User: A tyrosine on one of the target's strands joins a neighbouring helical face to form the site. The target is a GIY-YIG domain-containing protein, possibly just one domain, and the binder is a nanobody, numbered sequentially along its chain.

Target: MPTKRPGRYWAYLLQCADGTYYAGSTNDVAGRIRLHNAGRGAKYVRGRAPASLVYMKRYHSCSTAMAAEWRLKRLTRREKMRLALAYKRVKHGAPLHY

Starting nanobody: DVQLVESGGGLVQPGGSLRLSCAASGRISSNTLMGWFRQAPGKAREFVVAIQGDRIKKDAVSLEGRFTISRDNAKNTVYLQINSLRPEDTAVYYCASGLPGLGPITSDEPLFVYWGQGTLVTVSS

Predicted complex (target, then binder):
């Protein structure tokens, strides 16, 4: 087990330029998205930039964030879209830009 | 996809009781987050109560004990029992659900992704 830091871990969903979705987890969402859009992140996103954040949820441990990432990856494309739309309604419109 | 259909609304007198039903189609299990919201005319939609597994989450209004959520997993149906009805309970009542299979959604802000069309409850003397 790596460290058991209480903290700031996230599972997140990006929508890529081709309309597909990418799921990940991180302790720094803004930094991770900047890397993705600069072509220095995941290879999947590299060829599909720009990608925008459409969902995120905080977890207190790396392991729970990684488990949540796994669950996000198992969603169908339609389910990811519905999650993103529901998240947008809760955040009252303004998209998260990075 | 999940479709949700509410029923059981109607006109009732103050002090009466009503049981609303929410029939779900698609993949719904006891681990799927299900909840009830209401919207009075001219007001924002407000959370009433939700159930996920054996866990029940209540809003301040539902903490008065007049609203009871239950589910019948064999029928894929969730119920809202409303007792001691008051005129201020007049609203359209909506059933909502989270994503099936997303895993447990705990005390954090639960996210509802599917919504029913609503059933009207009118409380008048």
């Amino acid at each position: 087990m790596p460290t058991k830091r209480p903290g700031r871990y996230w599972a997140y969903l990006l929508q890529c330029a081709d309309g597909t979705y990418y799921a990940g987890s991180t302790n720094d969402v803004a930094g991770r998205i900047r890397l993705h859009n600069a072509g220095r992140g995941a290879k999947y996103v590299r060829g599909r930039a720009p990608a925008s954040l459409v969902y995120m949820k905080r977890y207190h441990s790396c392991s729970t964030a990684m488990a949540a990432e796994w669950r996000l990856k198992r969603l169908t494309r339609r389910e990811k879209m519905r999650l993103a739309l529901a998240y947008k309604r809760v955040k009252h419109g303004a998209p998260l830009h990075y | 996809d999940v479709q949700l259909v509410e029923s059981g609304g109607g006109l009732v007198q103050p002090g009466g009781s009503l049981r609303l039903s929410c029939a779900a189609s698609g993949r719904i299990s006891s681990n799927t987050l299900m909840g009830w919201f209401r919207q009075a005319p001219g007001k924002a939609r407000e959370f009433v109560v939700a159930i996920q597994g054996d866990r029940i989450k209540k809003d301040a209004v539902s903490l008065e004990g007049r609203f009871t959520i239950s589910r019948d997993n064999a029928k894929n149906t969730v119920y809202l029992q409303i007792n001691s009805l008051r005129p201020e309970d007049t609203a359209v009542y909506y059933c909502a659900s989270g994503l099936p299979g997303l895993g447990p959604i705990t005390s954090d802000e639960p996210l509802f992704v599917y919504w029913g069309q609503g059933t009207l409850v009118t409380v008048s003397s």

How do they meet?

Expert: The binder's CDR3 loop lies against target Tyr55 and the surface from Leu75 to Val90. Binder Asp1 forms salt bridges with target Arg78 and Arg82, and binder Arg27 with target Glu79. Every structure and outcome here comes from computation, not experiment.

User: In CDR3, Pro110 has no steady target contact. Would proline 110 to alanine change binding?

Expert: Yes, it is predicted to be much weaker. No reliable pose emerges, perhaps because proline's ring holds the loop in shape.

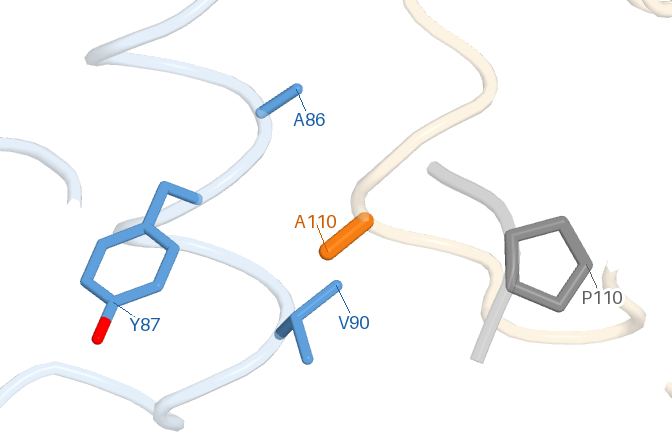
Proline 110 to alanine near target Ala86, Tyr87 and Val90, with the old side chain gray, the new one orange and the target blue. Each close-up shows one of several predicted models, with close polar atoms joined by dashes; the text goes by what most predictions agree on, which may be fewer bonds.

User: Binder Leu99 rests on target Leu75, Glu79 and Leu83. Would leucine 99 to arginine improve our hit?

Expert: No, it is a large predicted setback, with no dependable pose. Despite the nearby glutamate, a charge probably suits this greasy patch poorly.

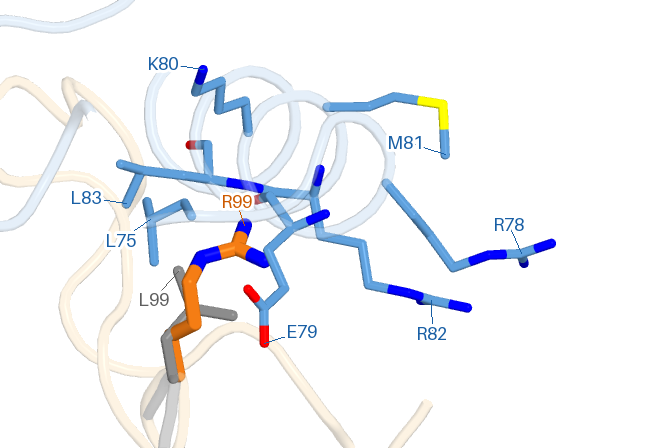
Leucine 99 to arginine near target Leu75, Glu79 and Leu83.

User: Binder Leu111 touches target Tyr55, Ala86, Tyr87 and Val90, and binder Val113 touches Ala86. Should I expect a boost from leucine 111 to valine plus valine 113 to tryptophan?

Expert: No, expect a steep decline. The pose is uncertain, and either lost reach at 111 or added bulk at 113 could be responsible.

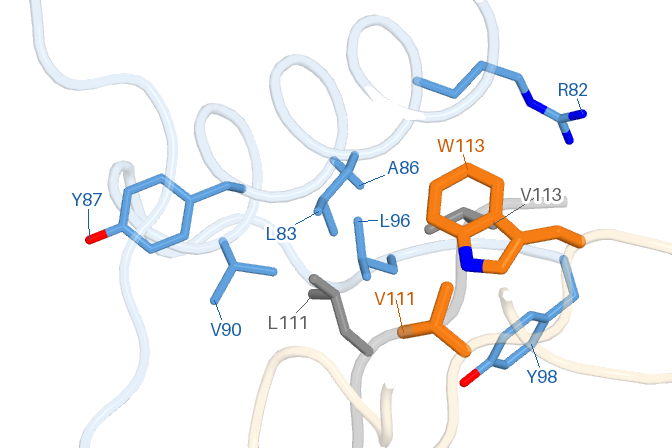
Leucine 111 to valine and valine 113 to tryptophan near target Leu83, Ala86 and Tyr87.

User: Binder Leu102 contacts target Leu83, and binder Tyr114 contacts target Arg82. Do leucine 102 to methionine and tyrosine 114 to glutamine make it stick better?

Expert: No, modelled binding is far worse, without a credible pose. Glutamine gives up a ring against the arginine, but the mutations cannot be judged separately.

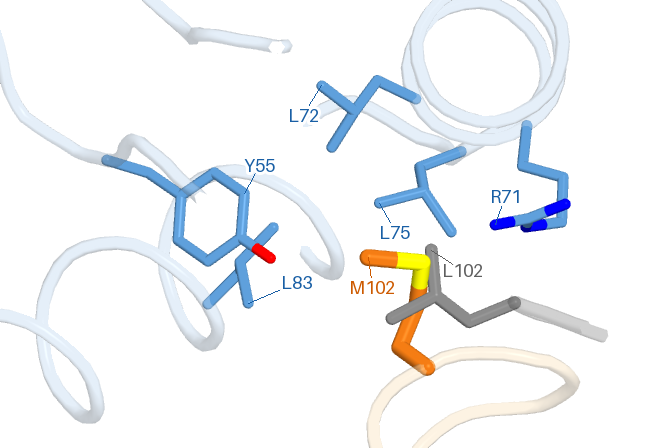
Leucine 102 to methionine near target Leu72, Leu75 and Leu83.

User: Would leucine 102 to proline with leucine 111 to tryptophan, replacing the partners of target Leu83 and Tyr87, alter binding?

Expert: Yes, computed binding is much weaker and the placement unclear. Proline may distort the loop, or tryptophan may crowd the site.

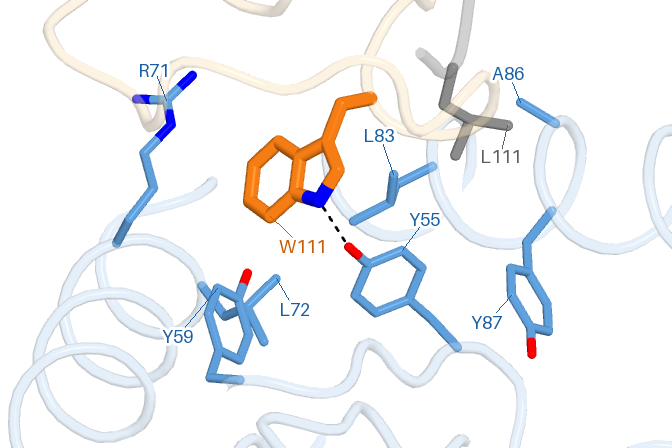
Leucine 111 to tryptophan near target Tyr55, Ala86 and Tyr87.

User: Binder Gly101 has no steady partner, and Gly103 grazes target Arg71. Would glycine 101 to proline with glycine 103 to phenylalanine be an improvement?

Expert: No, it is predicted to be a lateral change, so the starting design stays. In a shifted pose, Pro101 brushes Arg71 and Phe103 lies against target Tyr55, Lys57 and Leu83. Added contact need not mean added affinity.

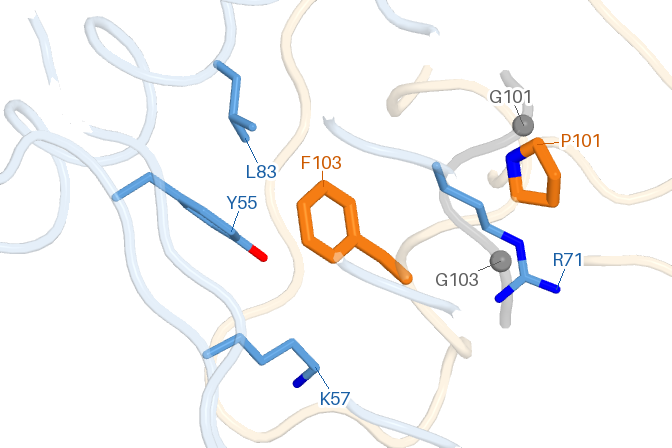
Glycine 101 to proline and glycine 103 to phenylalanine near target Tyr55, Lys57, Arg71 and Leu83.

User: Should glycine 101 to glutamine alone, at that unengaged position, boost binding?

Expert: No, expect essentially no change. Gln101 meets target Leu75 and hydrogen bonds to Glu79, but binder Val113 leaves target Ala86, possibly offsetting the gain. It is not kept.

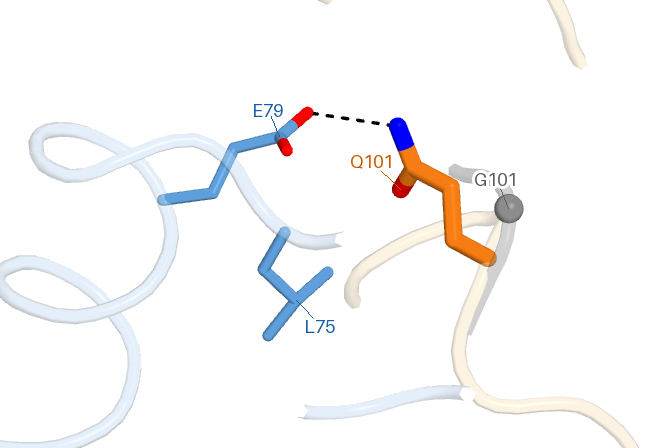
Glycine 101 to glutamine near target Leu75 and Glu79.

User: Does leucine 111 to methionine with tyrosine 114 to glutamine help, given the old contacts around target Tyr87 and Arg82?

Expert: No, predicted binding is much worse, with no settled pose. Both replacements are more flexible, which might loosen the packing.

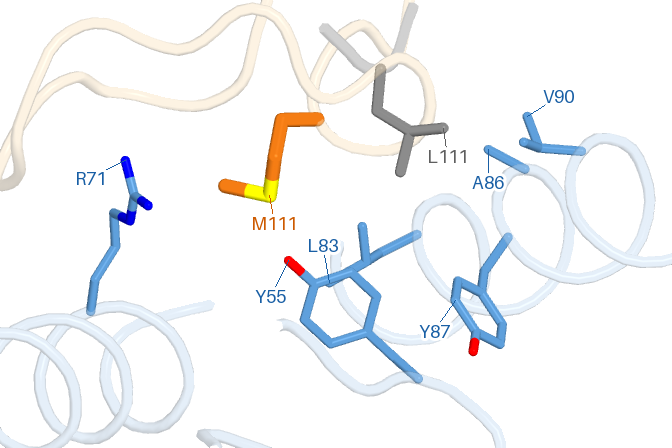
Leucine 111 to methionine near target Tyr55, Ala86, Tyr87 and Val90.

User: Binder Leu102 sits on target Leu83, while binder Phe112 only skims target Ala86. Would leucine 102 to glutamate with phenylalanine 112 to tryptophan bind differently?

Expert: Yes, far more weakly in the prediction, which finds no trustworthy pose. A charge against leucine is a plausible cause, though tryptophan may contribute.

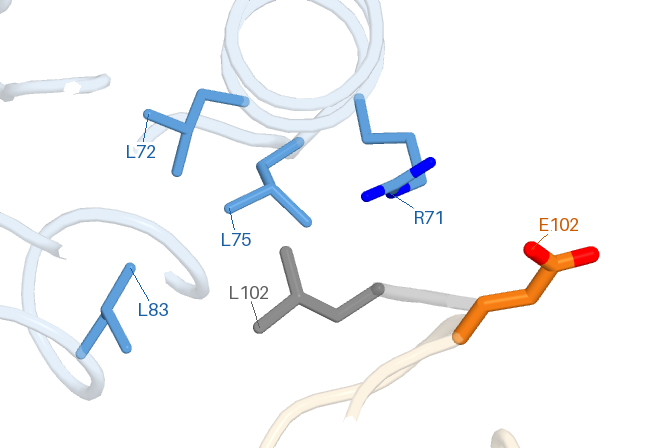
Leucine 102 to glutamate near target Arg71, Leu72 and Leu83.

User: Binder Pro104 makes no lasting contact. Would proline 104 to aspartate improve our hit?

Expert: Yes, it is a predicted improvement and becomes the running best. The pose shifts and Asp104 forms a salt bridge with target Lys57, a likely source of the gain. Binder Leu102 also reaches target Arg71, and binder Glu109 reaches target Val90.

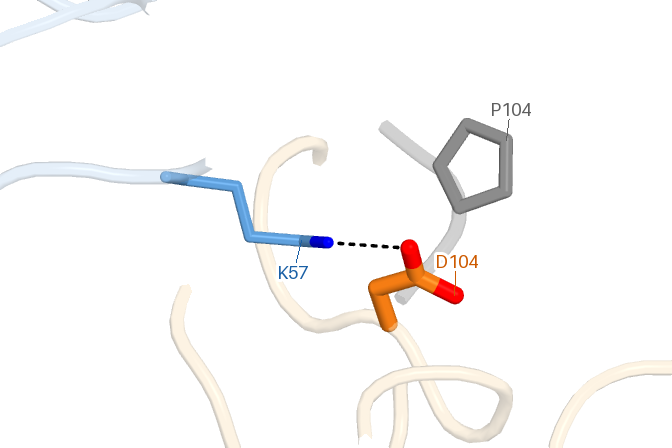
Proline 104 to aspartate near target Lys57.

User: Binder Asp104 now pairs with Lys57, and Val113 touches target Arg82 and Leu83. Should I expect a boost from aspartate 104 to serine plus valine 113 to isoleucine?

Expert: No, expect a sharp decline, with no convincing pose. Serine cannot make the salt bridge, although isoleucine's extra bulk could also matter.

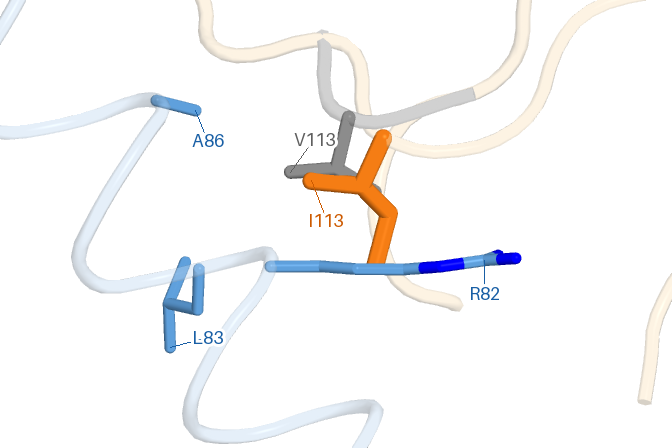
Valine 113 to isoleucine near target Arg82, Leu83 and Ala86.

User: Binder Leu111 and Tyr114 retain their original partners. Do leucine 111 to methionine and tyrosine 114 to phenylalanine tighten binding?

Expert: No, computed binding is far worse and the pose unresolved. Even these conservative changes seem to upset the fit, though either could be the cause.

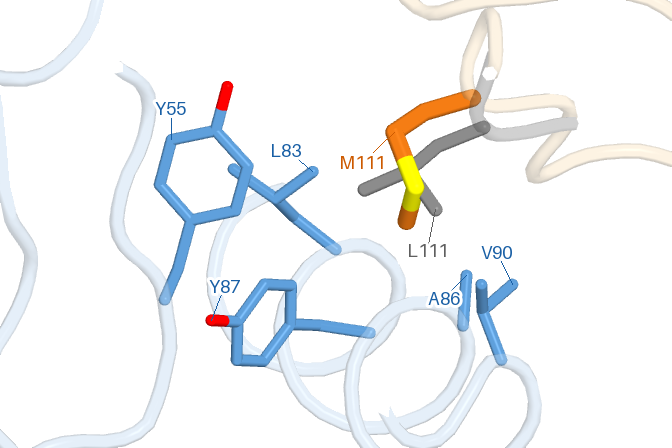
Leucine 111 to methionine near target Tyr55, Tyr87 and Val90.

User: Would leucine 111 to tyrosine alone, against target Tyr55, Ala86, Tyr87 and Val90, make a difference?

Expert: Yes, predicted binding is much weaker, with no reliable placement. This loop may be unable to position the larger ring.

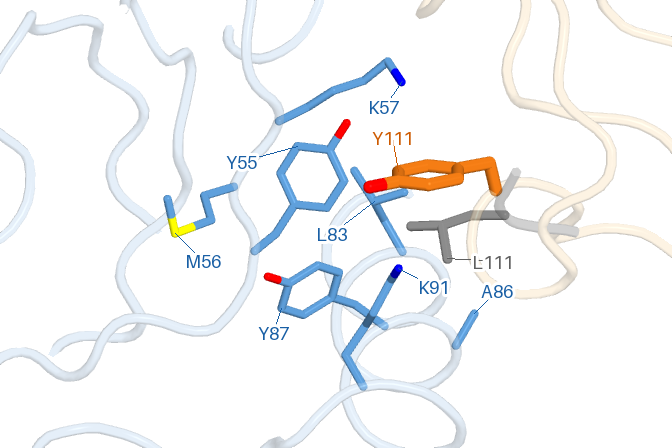
Leucine 111 to tyrosine near target Tyr55, Met56 and Tyr87.

User: Binder Gly101 now brushes target Arg71, and Gly103 has no steady contact. Would glycine 101 to glutamine with glycine 103 to proline beat the running best?

Expert: Yes, it is a modelled improvement, and both mutations carry forward alongside Asp104. Gln101 again meets target Leu75 and hydrogen bonds to Glu79, while Pro103 just reaches target Lys57. Proline may steady the loop, but glutamine's earlier neutral result comes from another background, so the credit cannot be divided.

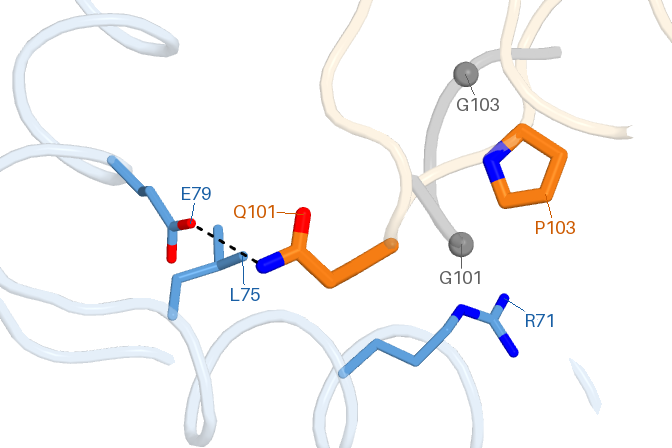
Glycine 101 to glutamine and glycine 103 to proline near target Arg71, Leu75 and Glu79.

User: Binder Pro110 still lacks a steady partner. Should proline 110 to alanine boost this running best?

Expert: No, expect a large decline. Ala110 reaches target Tyr87 and Val90, but the pose shifts: binder Leu99 loses target Leu83, Leu111 loses Ala86, and Asp104 trades Lys57 for Arg71. The freed loop apparently unseats its existing anchors.

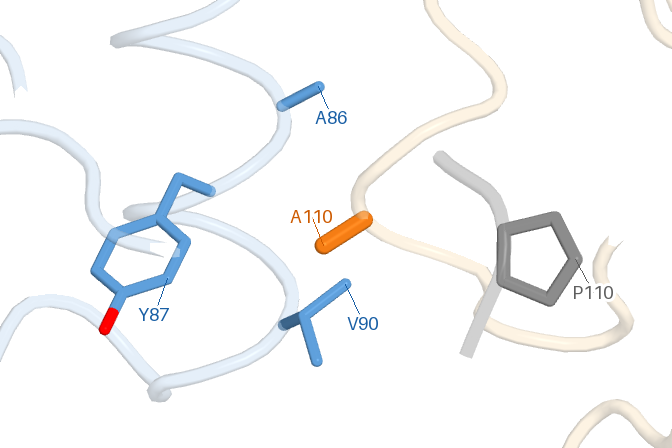
Proline 110 to alanine near target Ala86, Tyr87 and Val90.

User: Binder Leu99 covers target Leu75, Glu79 and Leu83, and Val113 touches target Arg82. Do leucine 99 to phenylalanine and valine 113 to glutamate help it stick?

Expert: No, predicted binding is much worse, and no clear pose appears. The ring may be too bulky, or glutamate may suit the nonpolar surface beside Arg82 poorly.

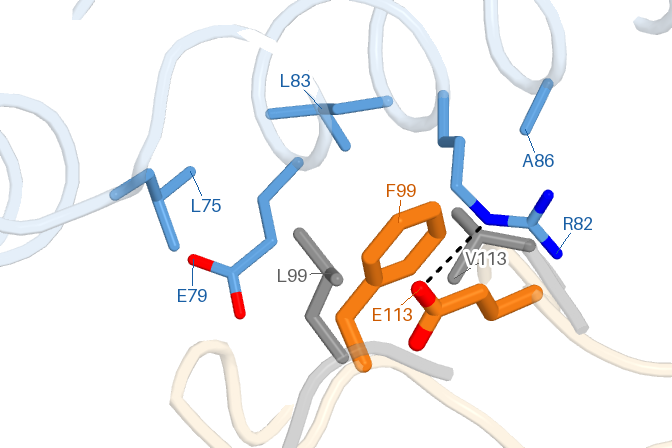
Leucine 99 to phenylalanine and valine 113 to glutamate near target Leu75, Glu79, Arg82 and Leu83.

User: Binder Leu111 still contacts target Tyr55, Ala86, Tyr87 and Val90. Would leucine 111 to tyrosine change binding in this background?

Expert: Yes, it is computed to be far weaker. Tyr111 keeps those same partners, so the contacts do not explain the drop.

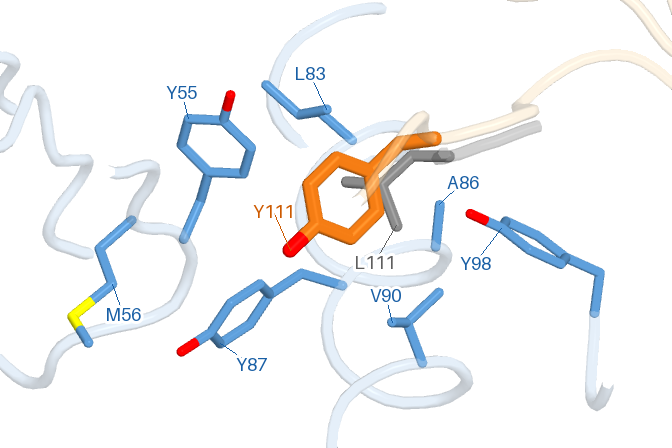
Leucine 111 to tyrosine near target Tyr55, Ala86, Tyr87 and Val90.

User: Would proline 110 to alanine together with leucine 111 to tyrosine, changing the unengaged proline and that same leucine, improve our hit?

Expert: Yes, it is a large predicted improvement and the new running best. The pose shifts, setting Ala110 against target Tyr87, Val90 and Lys91. Tyr111 lies against target Tyr55, Lys57 and Tyr87 and hydrogen bonds to the backbone of Met56. Binder Asp104 exchanges its salt bridge for a hydrogen bond to target Tyr59.

Each mutation alone is strongly unfavorable in the same background, so they depend on each other. Removing proline probably lets tyrosine reach the strand, where it anchors the rearranged loop.

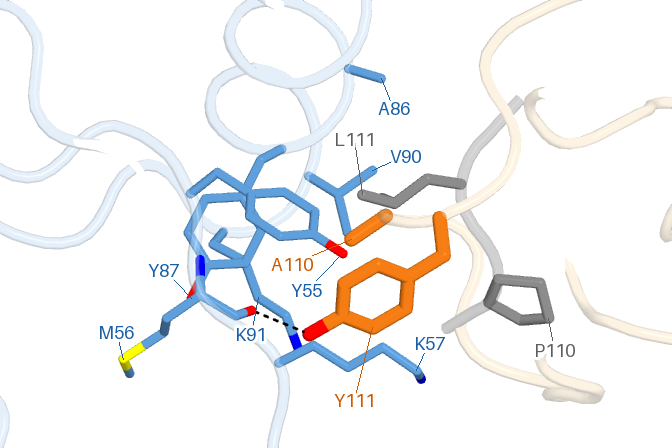
Proline 110 to alanine and leucine 111 to tyrosine near target Tyr55, Met56, Lys57, Tyr87 and Val90.

User: Binder Thr106 lightly touches target Lys57. Should I expect threonine 106 to tryptophan to boost binding?

Expert: No, expect a severe decline, with no dependable pose. The large ring may crowd the strand or disturb the loop.

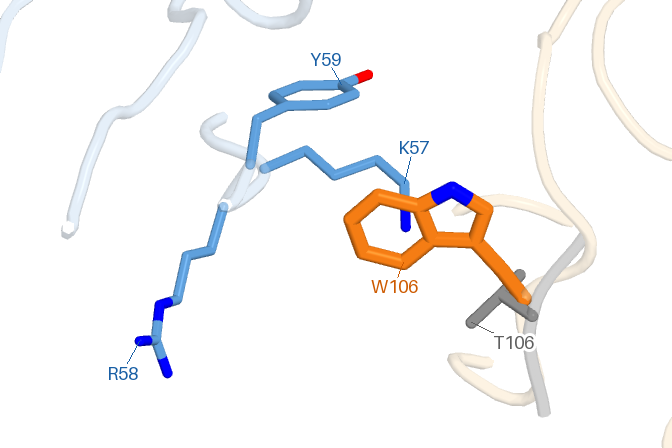
Threonine 106 to tryptophan near target Lys57, Arg58 and Tyr59.

User: Which design comes out best overall?

Expert: The variant carrying Gln101, Pro103, Asp104, Ala110 and Tyr111. It is predicted to bind far better than the start, with a confidently modelled interface.

Its sequence: DVQLVESGGGLVQPGGSLRLSCAASGRISSNTLMGWFRQAPGKAREFVVAIQGDRIKKDAVSLEGRFTISRDNAKNTVYLQINSLRPEDTAVYYCASGLPQLPDITSDEAYFVYWGQGTLVTVSS

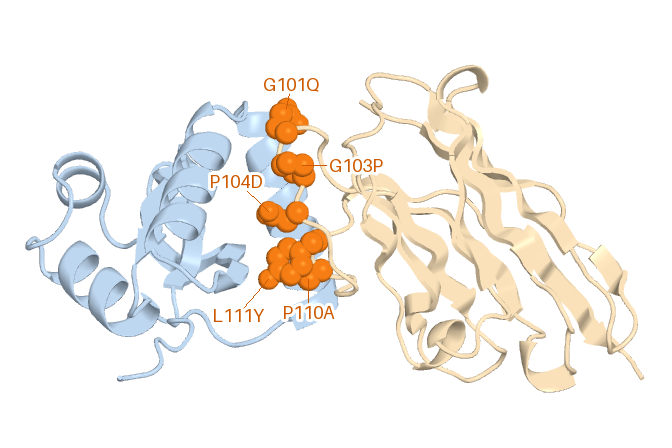
The whole final complex, with the target pale blue, the binder pale orange and side chains that differ from the start as orange spheres.

User: What does this target want from a binder?

Expert: The predictions favor leucines at binder positions 99 and 102 over the patch around target Leu83, with Val113 and Tyr114 against target Arg82. Around these they favor polar partners: binder Gln101 for target Glu79, Asp104 for Lys57 and Tyr59, Asp1 for Arg78 and Arg82, and Asp108 for Lys91. Pro103 accompanies Gln101, though its own contribution is unknown. The largest predicted gain needs a small alanine at 110 together with a tyrosine at 111 that reaches the target's Met56 backbone.

They disfavor making either of those last mutations alone, a positive charge at 99, and tryptophan at 106. Replacements at 102, 113 and 114 also fare badly, but appear only in pairs, so those warnings are less certain.